User: What chemical problem does a nanobody face on this RelE/ParE family toxin, from a type II toxin-antitoxin system of Betaproteobacteria?

Advisor: The site combines a strand, with backbone groups to pair, and helices where hydrophobic side chains lie among charged ones. A binder has to cover the former kind without stranding the latter away from water. All structures and binding effects here are computed, not measured.

User: The target sequence is: MNLVVEAQAQAELNDARDYYLEHASANIARAFLEQFERAVNLLRMHPALGTPVSARLRKLPLRRFPYWLIYRLHGETLSILAVAHQRRRPGYWSRWR

The starting nanobody, numbered sequentially rather than by an antibody scheme, is: DVQLVESGGGLVQAGGSLRVSCAASGRSISDFLMGWFRQAPGKEREFVAAINADGGIKYYADSVKGRFTISRDSAKNTVYLQMNSLKPEDTAVYYCAAVEKSRGFFSNRPRDIDYWGQGTQVTVSS

In silico complex, binder last:
Amino acid sequence: MNLVVEAQAQAELNDARDYYLEHASANIARAFLEQFERAVNLLRMHPALGTPVSARLRKLPLRRFPYWLIYRLHGETLSILAVAHQRRRPGYWSRWR
Amino acid sequence: DVQLVESGGGLVQAGGSLRVSCAASGRSISDFLMGWFRQAPGKEREFVAAINADGGIKYYADSVKGRFTISRDSAKNTVYLQMNSLKPEDTAVYYCAAVEKSRGFFSNRPRDIDYWGQGTQVTVSS
Repeated sequence: MNLVVEAQAQAELNDARDYYLEHASANIARAFLEQFERAVNLLRMHPALGTPVSARLRKLPLRRFPYWLIYRLHGETLSILAVAHQRRRPGYWSRWR
Repeated sequence: DVQLVESGGGLVQAGGSLRVSCAASGRSISDFLMGWFRQAPGKEREFVAAINADGGIKYYADSVKGRFTISRDSAKNTVYLQMNSLKPEDTAVYYCAAVEKSRGFFSNRPRDIDYWGQGTQVTVSS
């Protein structure tokens, strides 16, 4: 299983980490990144764990933090397409067919 | 603490392929998330690709996705960047980068990188 974190998800991780560094603490920012890593490792072992949101997209909540991992399975590749805050309008990532 | 030495750069025709290598010494690459940045003349250093400590998670910039592949060889303590379908826009000095794996995430911002290599020049002719 190849797992790839796409550029938008990378940018969203950076933004979330920076938000927690600025408005909370370094410890909370690190905890956020640890929960991201935990969730990605669960998906490496259990690719179908997330809830389907379309024919090709699934979502998995991060533990403790109000974010969805939006991901796609295609062949041997799992792509993390977004790390979306749960208050954002759903479906903006649906354009990624 | 860890020293990173890139190699494999050179001149290649557009459409061609090249593999650059980053040999680490002092510590095992299993202690790090490893990655590549590049810097073209007059531009800021930009993220290219990264790979986590066990090799299971890979990150790519949009500009190289589908053309570049990052990999690692723990036995040789080396990280590779296979570059296919090269374009003149890929011309740059390519830098190996490492962050402590306790960070949990490879930042695509140069200021967040713990260790840098010296760089290797890749030139893609049209």

Swaps are always in the nanobody, and each variant is compared with the baseline, the best design so far. Asp112 in CDR3 forms a salt bridge with target Arg17. If Asp112Ser were made, would binding suffer?

Advisor: Yes, predicted binding suffers badly, and no reliable pose emerges. Serine is short and uncharged, so the loss of the ion pair is the likely cause.

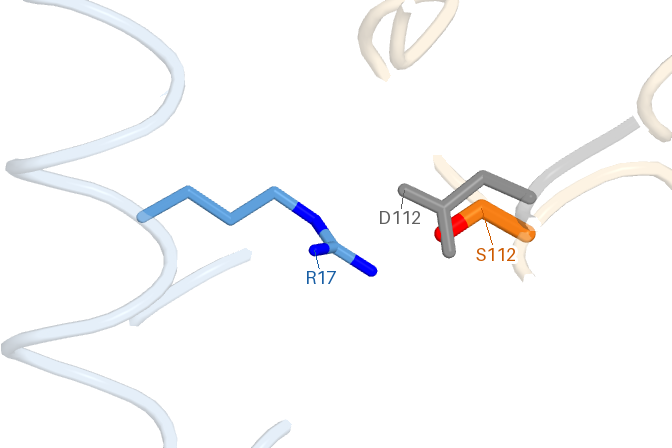
Asp112Ser beside target Arg17, with the old side chain gray, the new one orange and target residues blue. These views use one predicted model apiece and draw its polar contacts as dashes; the description keeps to bonds found in a majority of the models.

User: Ile57 in CDR2 rests against target Leu3, Val40 and Arg44. Would you expect Ile57Trp to destabilise the complex?

Advisor: Yes, it is likely to be strongly destabilised. The model cannot place the binder with confidence, perhaps because an indole is too large for the space between strand and helix.

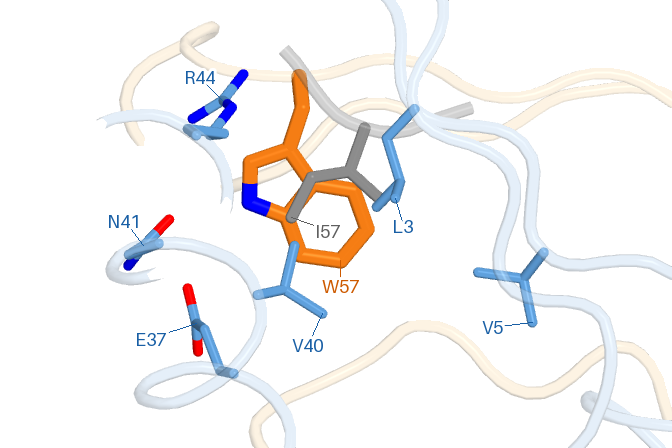
Ile57Trp among target Leu3, Val5, Glu37, Val40, Asn41 and Arg44.

User: Ser102 in CDR3 only grazes target Arg30. Describe the binding consequence of Ser102Thr.

Advisor: None, as predicted. Threonine also just brushes Arg30, so its extra methyl seems to find little to touch.

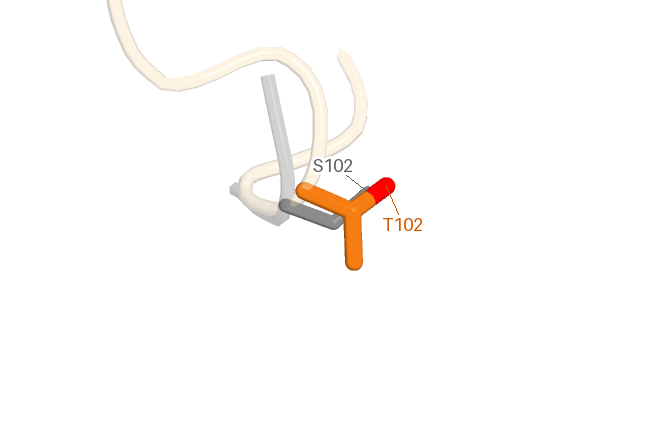
Ser102Thr, with no target residue near enough to draw.

User: Lys58 in CDR2 makes backbone hydrogen bonds with the backbone of target Leu3 and Val5. Would Lys58Met hurt binding?

Advisor: No, it is expected to hold steady. Methionine keeps those bonds and touches target Asn2. Binder Gly56 adds a backbone bond to Leu3, and binder Lys65 no longer lies near target Arg72. Pairing through the main chain probably explains the tolerance. The baseline keeps lysine.

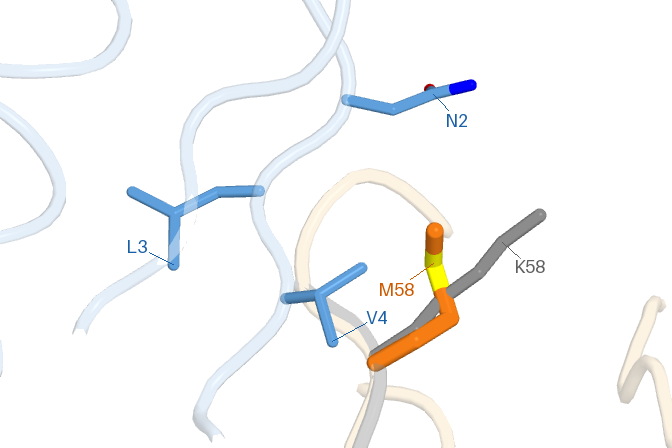
Lys58Met beside target Asn2, Leu3 and Val4.

User: Phe105 in CDR3 contacts target Leu13, Asn14, Arg17 and Leu33. Would you expect Phe105Ala to destabilise the complex?

Advisor: No, it is likely to be greatly stabilised, and this becomes the baseline. Alanine retains only Leu33, while binder Ile57 gains target Glu37 and the like charges of binder Lys65 and target Arg72 separate. The ring may have been crowding the helices: touching many residues does not guarantee a good fit.

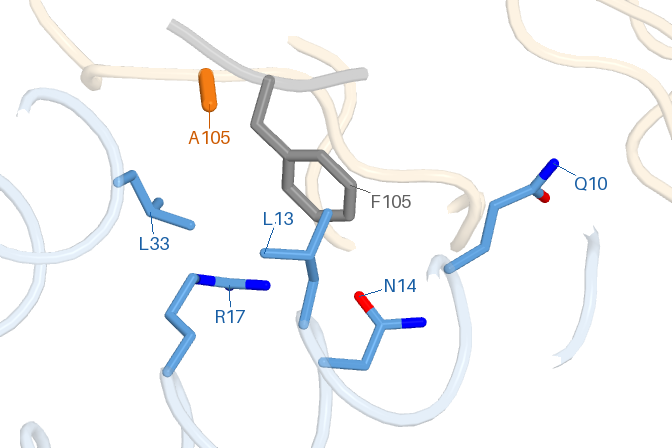
Phe105Ala with target Gln10, Leu13, Asn14, Arg17 and Leu33.

User: Asn52 in CDR2 lightly touches target Glu37. What does Asn52Lys do to binding?

Advisor: Decline, and a steep one in the prediction. Lysine forms a salt bridge with Glu37, and binder Phe106 reaches target Gln10. However, binder Asp54 loses its salt bridge to target Arg44, and Ile57 leaves Glu37. Accommodating the long side chain seems to cost more than the new ion pair returns.

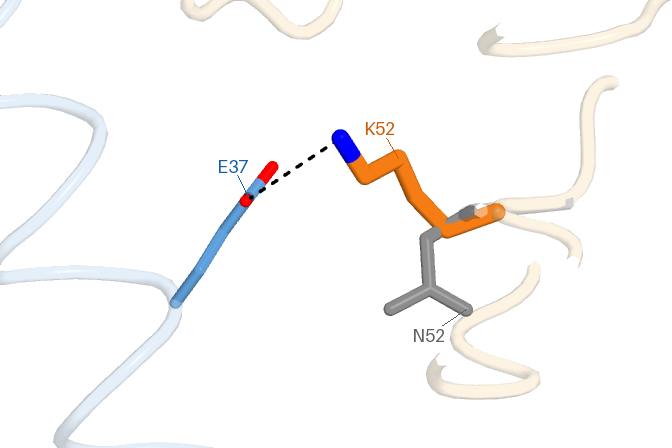
Asn52Lys beside target Glu37.

User: Gly104 in CDR3 skims target Arg30, Leu33, Glu34 and Glu37. If Gly104Pro were made, would binding suffer?

Advisor: Yes, modelled binding weakens. Proline meets target Arg17, and binder Phe106 settles against target Gln10, Leu13 and Asn14. But Ala105 loses its packing with Leu33, and the Asp54 bridge to Arg44 breaks. Proline's constrained backbone may bend the loop unfavorably.

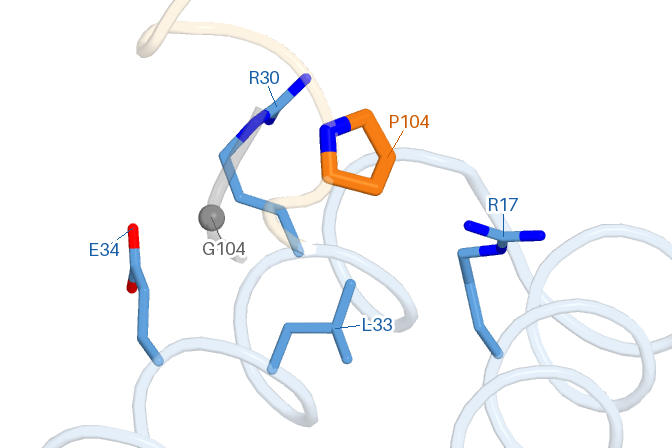
Gly104Pro with target Arg17, Arg30, Leu33 and Glu34.

User: Gly56 in CDR2 has only faint contact with target Leu3 and Arg44. Is Gly56Tyr likely to destabilise the complex?

Advisor: No, it is predicted to stabilise it, so tyrosine joins Ala105 in the baseline. The ring lies against Arg44, which loses its bridge to binder Asp54. Binder Phe106 now packs against target Gln10 and Leu13 and makes a backbone hydrogen bond to Arg17. Aromatic faces suit arginine's flat, charged end, though the CDR3 adjustment may also contribute.

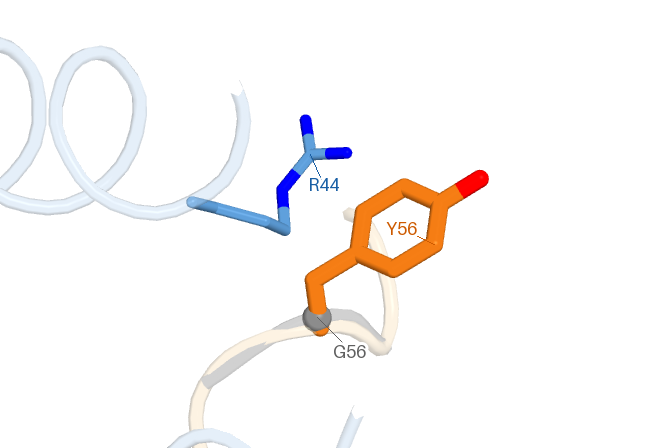
Gly56Tyr beside target Arg44.

User: In this baseline, Ser102 brushes target Arg30 and Glu34. What is the consequence of Ser102Thr now?

Advisor: Decline, by the prediction. Threonine grazes only Arg30, a difference too small to explain the result. A swap that is neutral in one design can be costly in another.

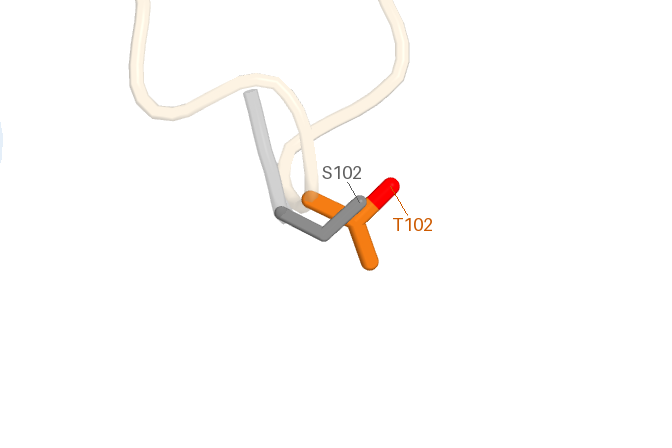
Ser102Thr in the Tyr56 and Ala105 design, with no target residue close enough to show.

User: Ala105 now just grazes target Glu37. Would binding suffer with Ala105His?

Advisor: Yes, heavily, according to the model. Histidine contacts target Leu13 and Leu33 and hydrogen-bonds to Asn14. Yet binder Phe106 loses its hold on Gln10, Leu13 and Arg17, and binder Arg103 approaches the like-charged Arg17. As with the original phenylalanine, a ring at 105 appears to take space that Phe106 could use.

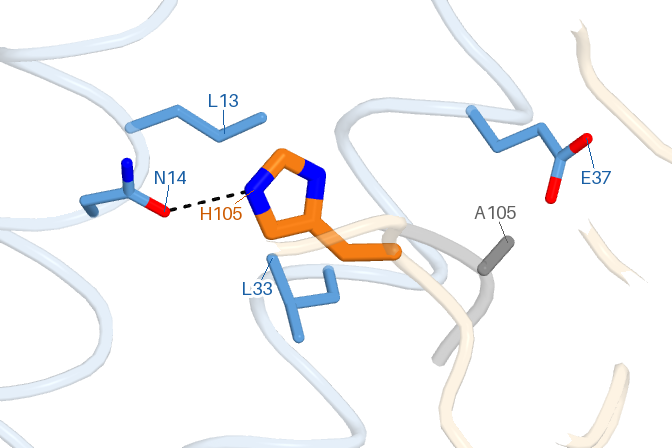
Ala105His with target Leu13, Asn14, Leu33 and Glu37.

User: Tyr59 in CDR2 lies against target Val5 and Gln10. Would you expect Tyr59Ser to destabilise the complex?

Advisor: Yes, severe destabilisation is likely, with no trustworthy pose. Serine offers a hydroxyl but presumably cannot replace the broad ring spanning the target's strand and helix.

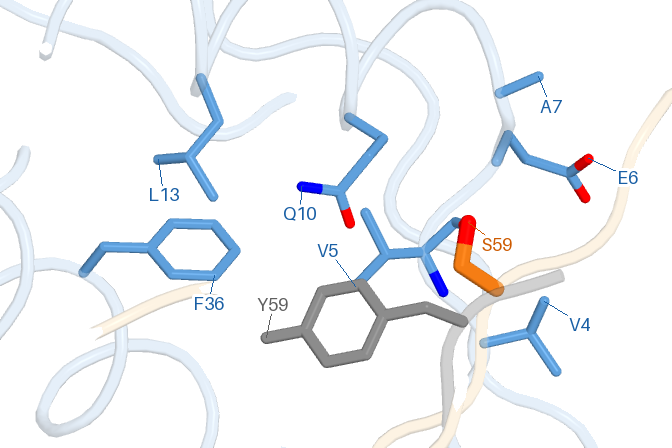
Tyr59Ser near target Val5, Gln10, Leu13 and Phe36.

User: Ile57 now contacts target Leu3, Glu37 and Val40. How would you sum up Ile57Arg?

Advisor: Decline, predicted to be large, and the binder's placement becomes uncertain. Although Glu37 is nearby, arginine would probably push a long, charged side chain into a tight hydrophobic spot.

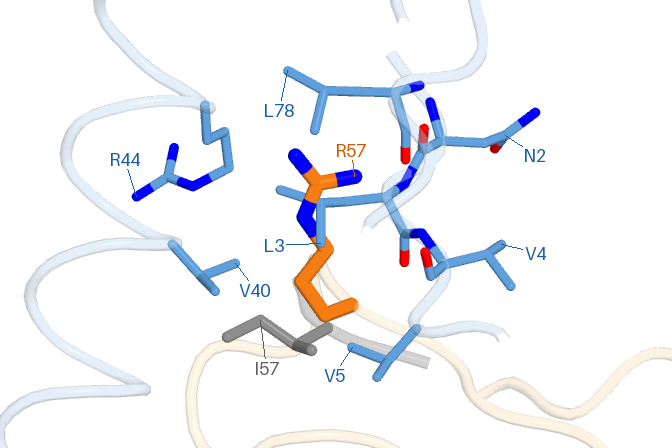
Ile57Arg overlaid on the baseline's pose, near target Leu3, Val5, Val40 and Arg44.

User: Phe106 in CDR3 packs against target Gln10 and Leu13, with a backbone hydrogen bond to Arg17. If Phe106Glu were made, would binding suffer?

Advisor: Yes, the computed loss is large, and no dependable pose remains. Glutamate could in principle pair with Arg17, but it likely makes a poor substitute for a ring covering leucine.

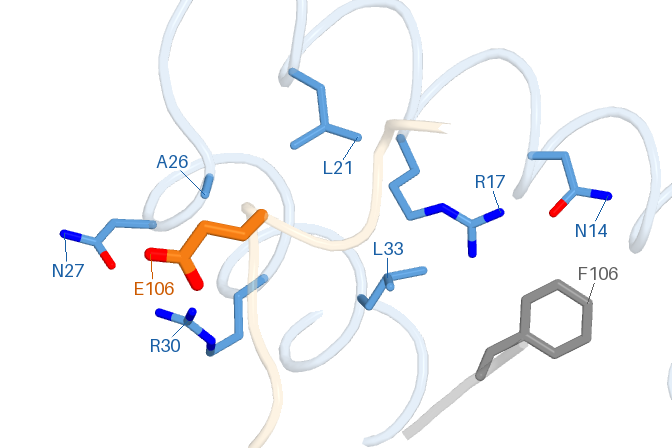
Phe106Glu overlaid on the baseline's pose, near target Asn14, Arg17, Arg30 and Leu33.

User: Arg103 in CDR3 makes glancing contact with target Arg30 and Leu33. Should Arg103Val destabilise the complex?

Advisor: No, stability likely stays about the same, and arginine remains. Valine only skims Arg30, suggesting that this side chain contributes little.

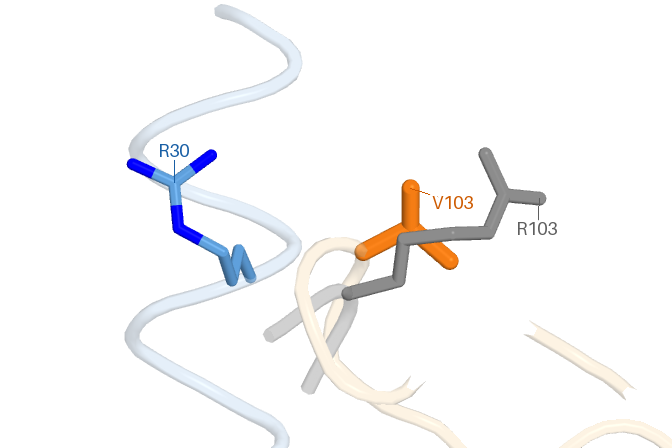
Arg103Val beside target Arg30.

User: Return to Ile57, against target Leu3, Glu37 and Val40. Describe the consequence of Ile57Phe.

Advisor: Decline, a sharp one in the model, with no convincing pose. Phenylalanine is hydrophobic too, so taken with tryptophan and arginine, it suggests a limit on size and shape.

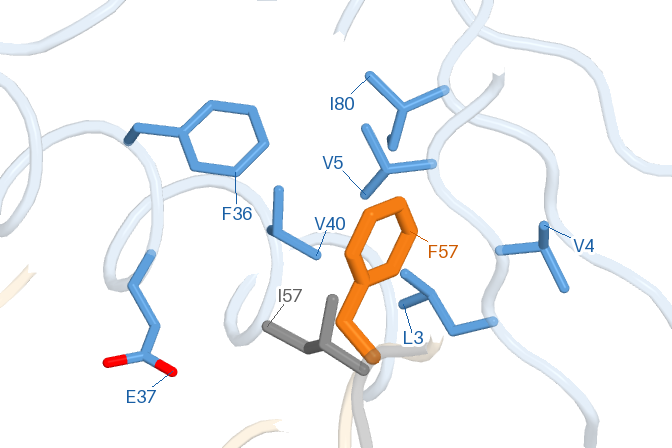
Ile57Phe overlaid on the baseline's pose, among target Leu3, Val5, Phe36, Glu37 and Val40.

User: Gly104 lies loosely near target Arg30, Leu33 and Glu34. Would Gly104Leu make binding suffer?

Advisor: No, predicted binding improves, and leucine enters the baseline. It packs against target Arg17 and Leu33, while binder Ala105 closes on target Glu37. Leucine probably fills a gap with nonpolar surface, without proline's backbone restriction.

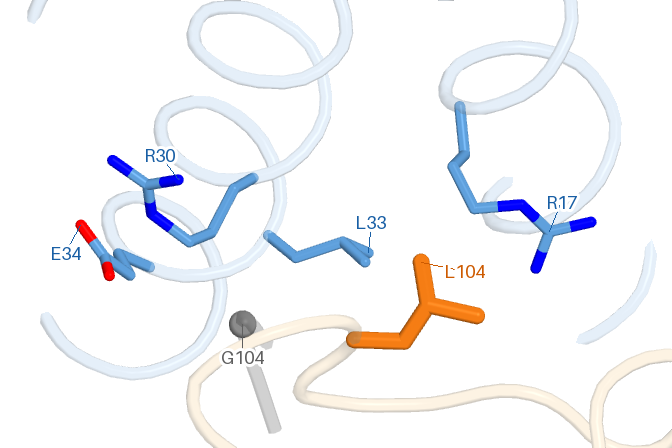
Gly104Leu with target Arg17, Arg30, Leu33 and Glu34.

User: Tyr56 rests on target Arg44. Would you expect Tyr56Phe to destabilise the complex?

Advisor: No, stability is expected to be much the same, so tyrosine stays. Phenylalanine also lies on Arg44, which implies that the ring matters more than the hydroxyl.

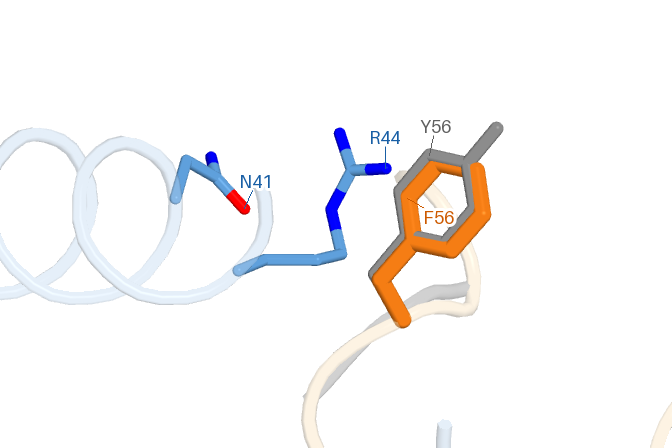
Tyr56Phe beside target Asn41 and Arg44.

User: Phe106 still touches target Gln10 and Leu13 and bonds through the backbone to Arg17. What is the word for Phe106Ile?

Advisor: Decline, and the predicted drop is large. Isoleucine keeps both packing partners, but the Arg17 bond disappears, as does a hydrogen bond from binder Asn52 to target Glu37. Hydrophobicity alone seems insufficient, and the flat ring may help seat the loop.

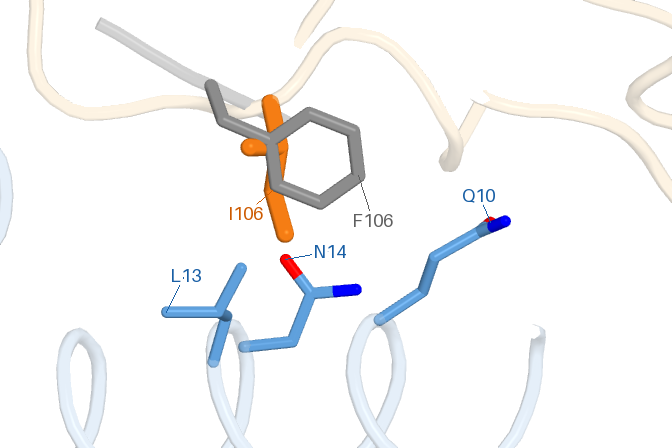
Phe106Ile with target Gln10, Leu13 and Asn14.

User: Which design comes out best overall?

Advisor: Gly56Tyr + Gly104Leu + Phe105Ala, which is predicted to bind far better than the start and has a confidently modelled interface.

Its sequence is: DVQLVESGGGLVQAGGSLRVSCAASGRSISDFLMGWFRQAPGKEREFVAAINADGYIKYYADSVKGRFTISRDSAKNTVYLQMNSLKPEDTAVYYCAAVEKSRLAFSNRPRDIDYWGQGTQVTVSS

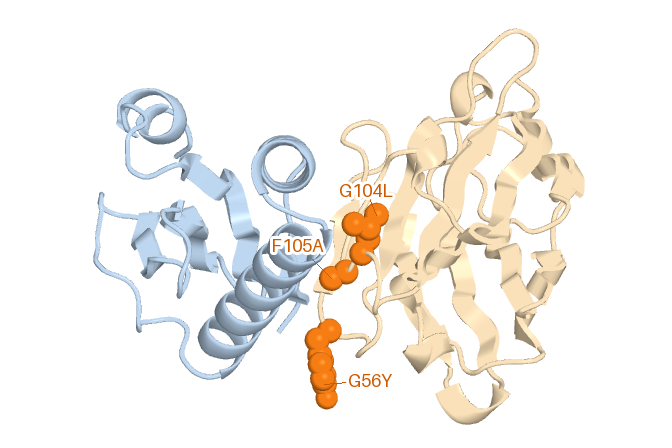
The whole final complex, with the target pale blue, the binder pale orange and the side chains that differ from the start as orange spheres.

User: What does this target want from a binder?

Advisor: In CDR2, the predictions favor an aromatic ring at 56 over target Arg44, a compact isoleucine at 57 against target Leu3 and Val40, and tyrosine at 59 over target Val5 and Gln10. Position 58 pairs with the target's strand through its backbone and accepts lysine or methionine.

In CDR3, they favor leucine at 104 against target Arg17 and Leu33, a small residue at 105, phenylalanine at 106 on target Gln10 and Leu13, and aspartate at 112 to pair with Arg17. Binder Lys65 and Arg109 also form salt bridges with target Glu6 and Asp18, though neither is tested by a swap.

The predictions argue against rings at 57 or 105, proline at 104, and giving up the rings at 59 or 106. They also disfavor placing a charge at 52, 57 or 106 simply because an opposite charge lies nearby.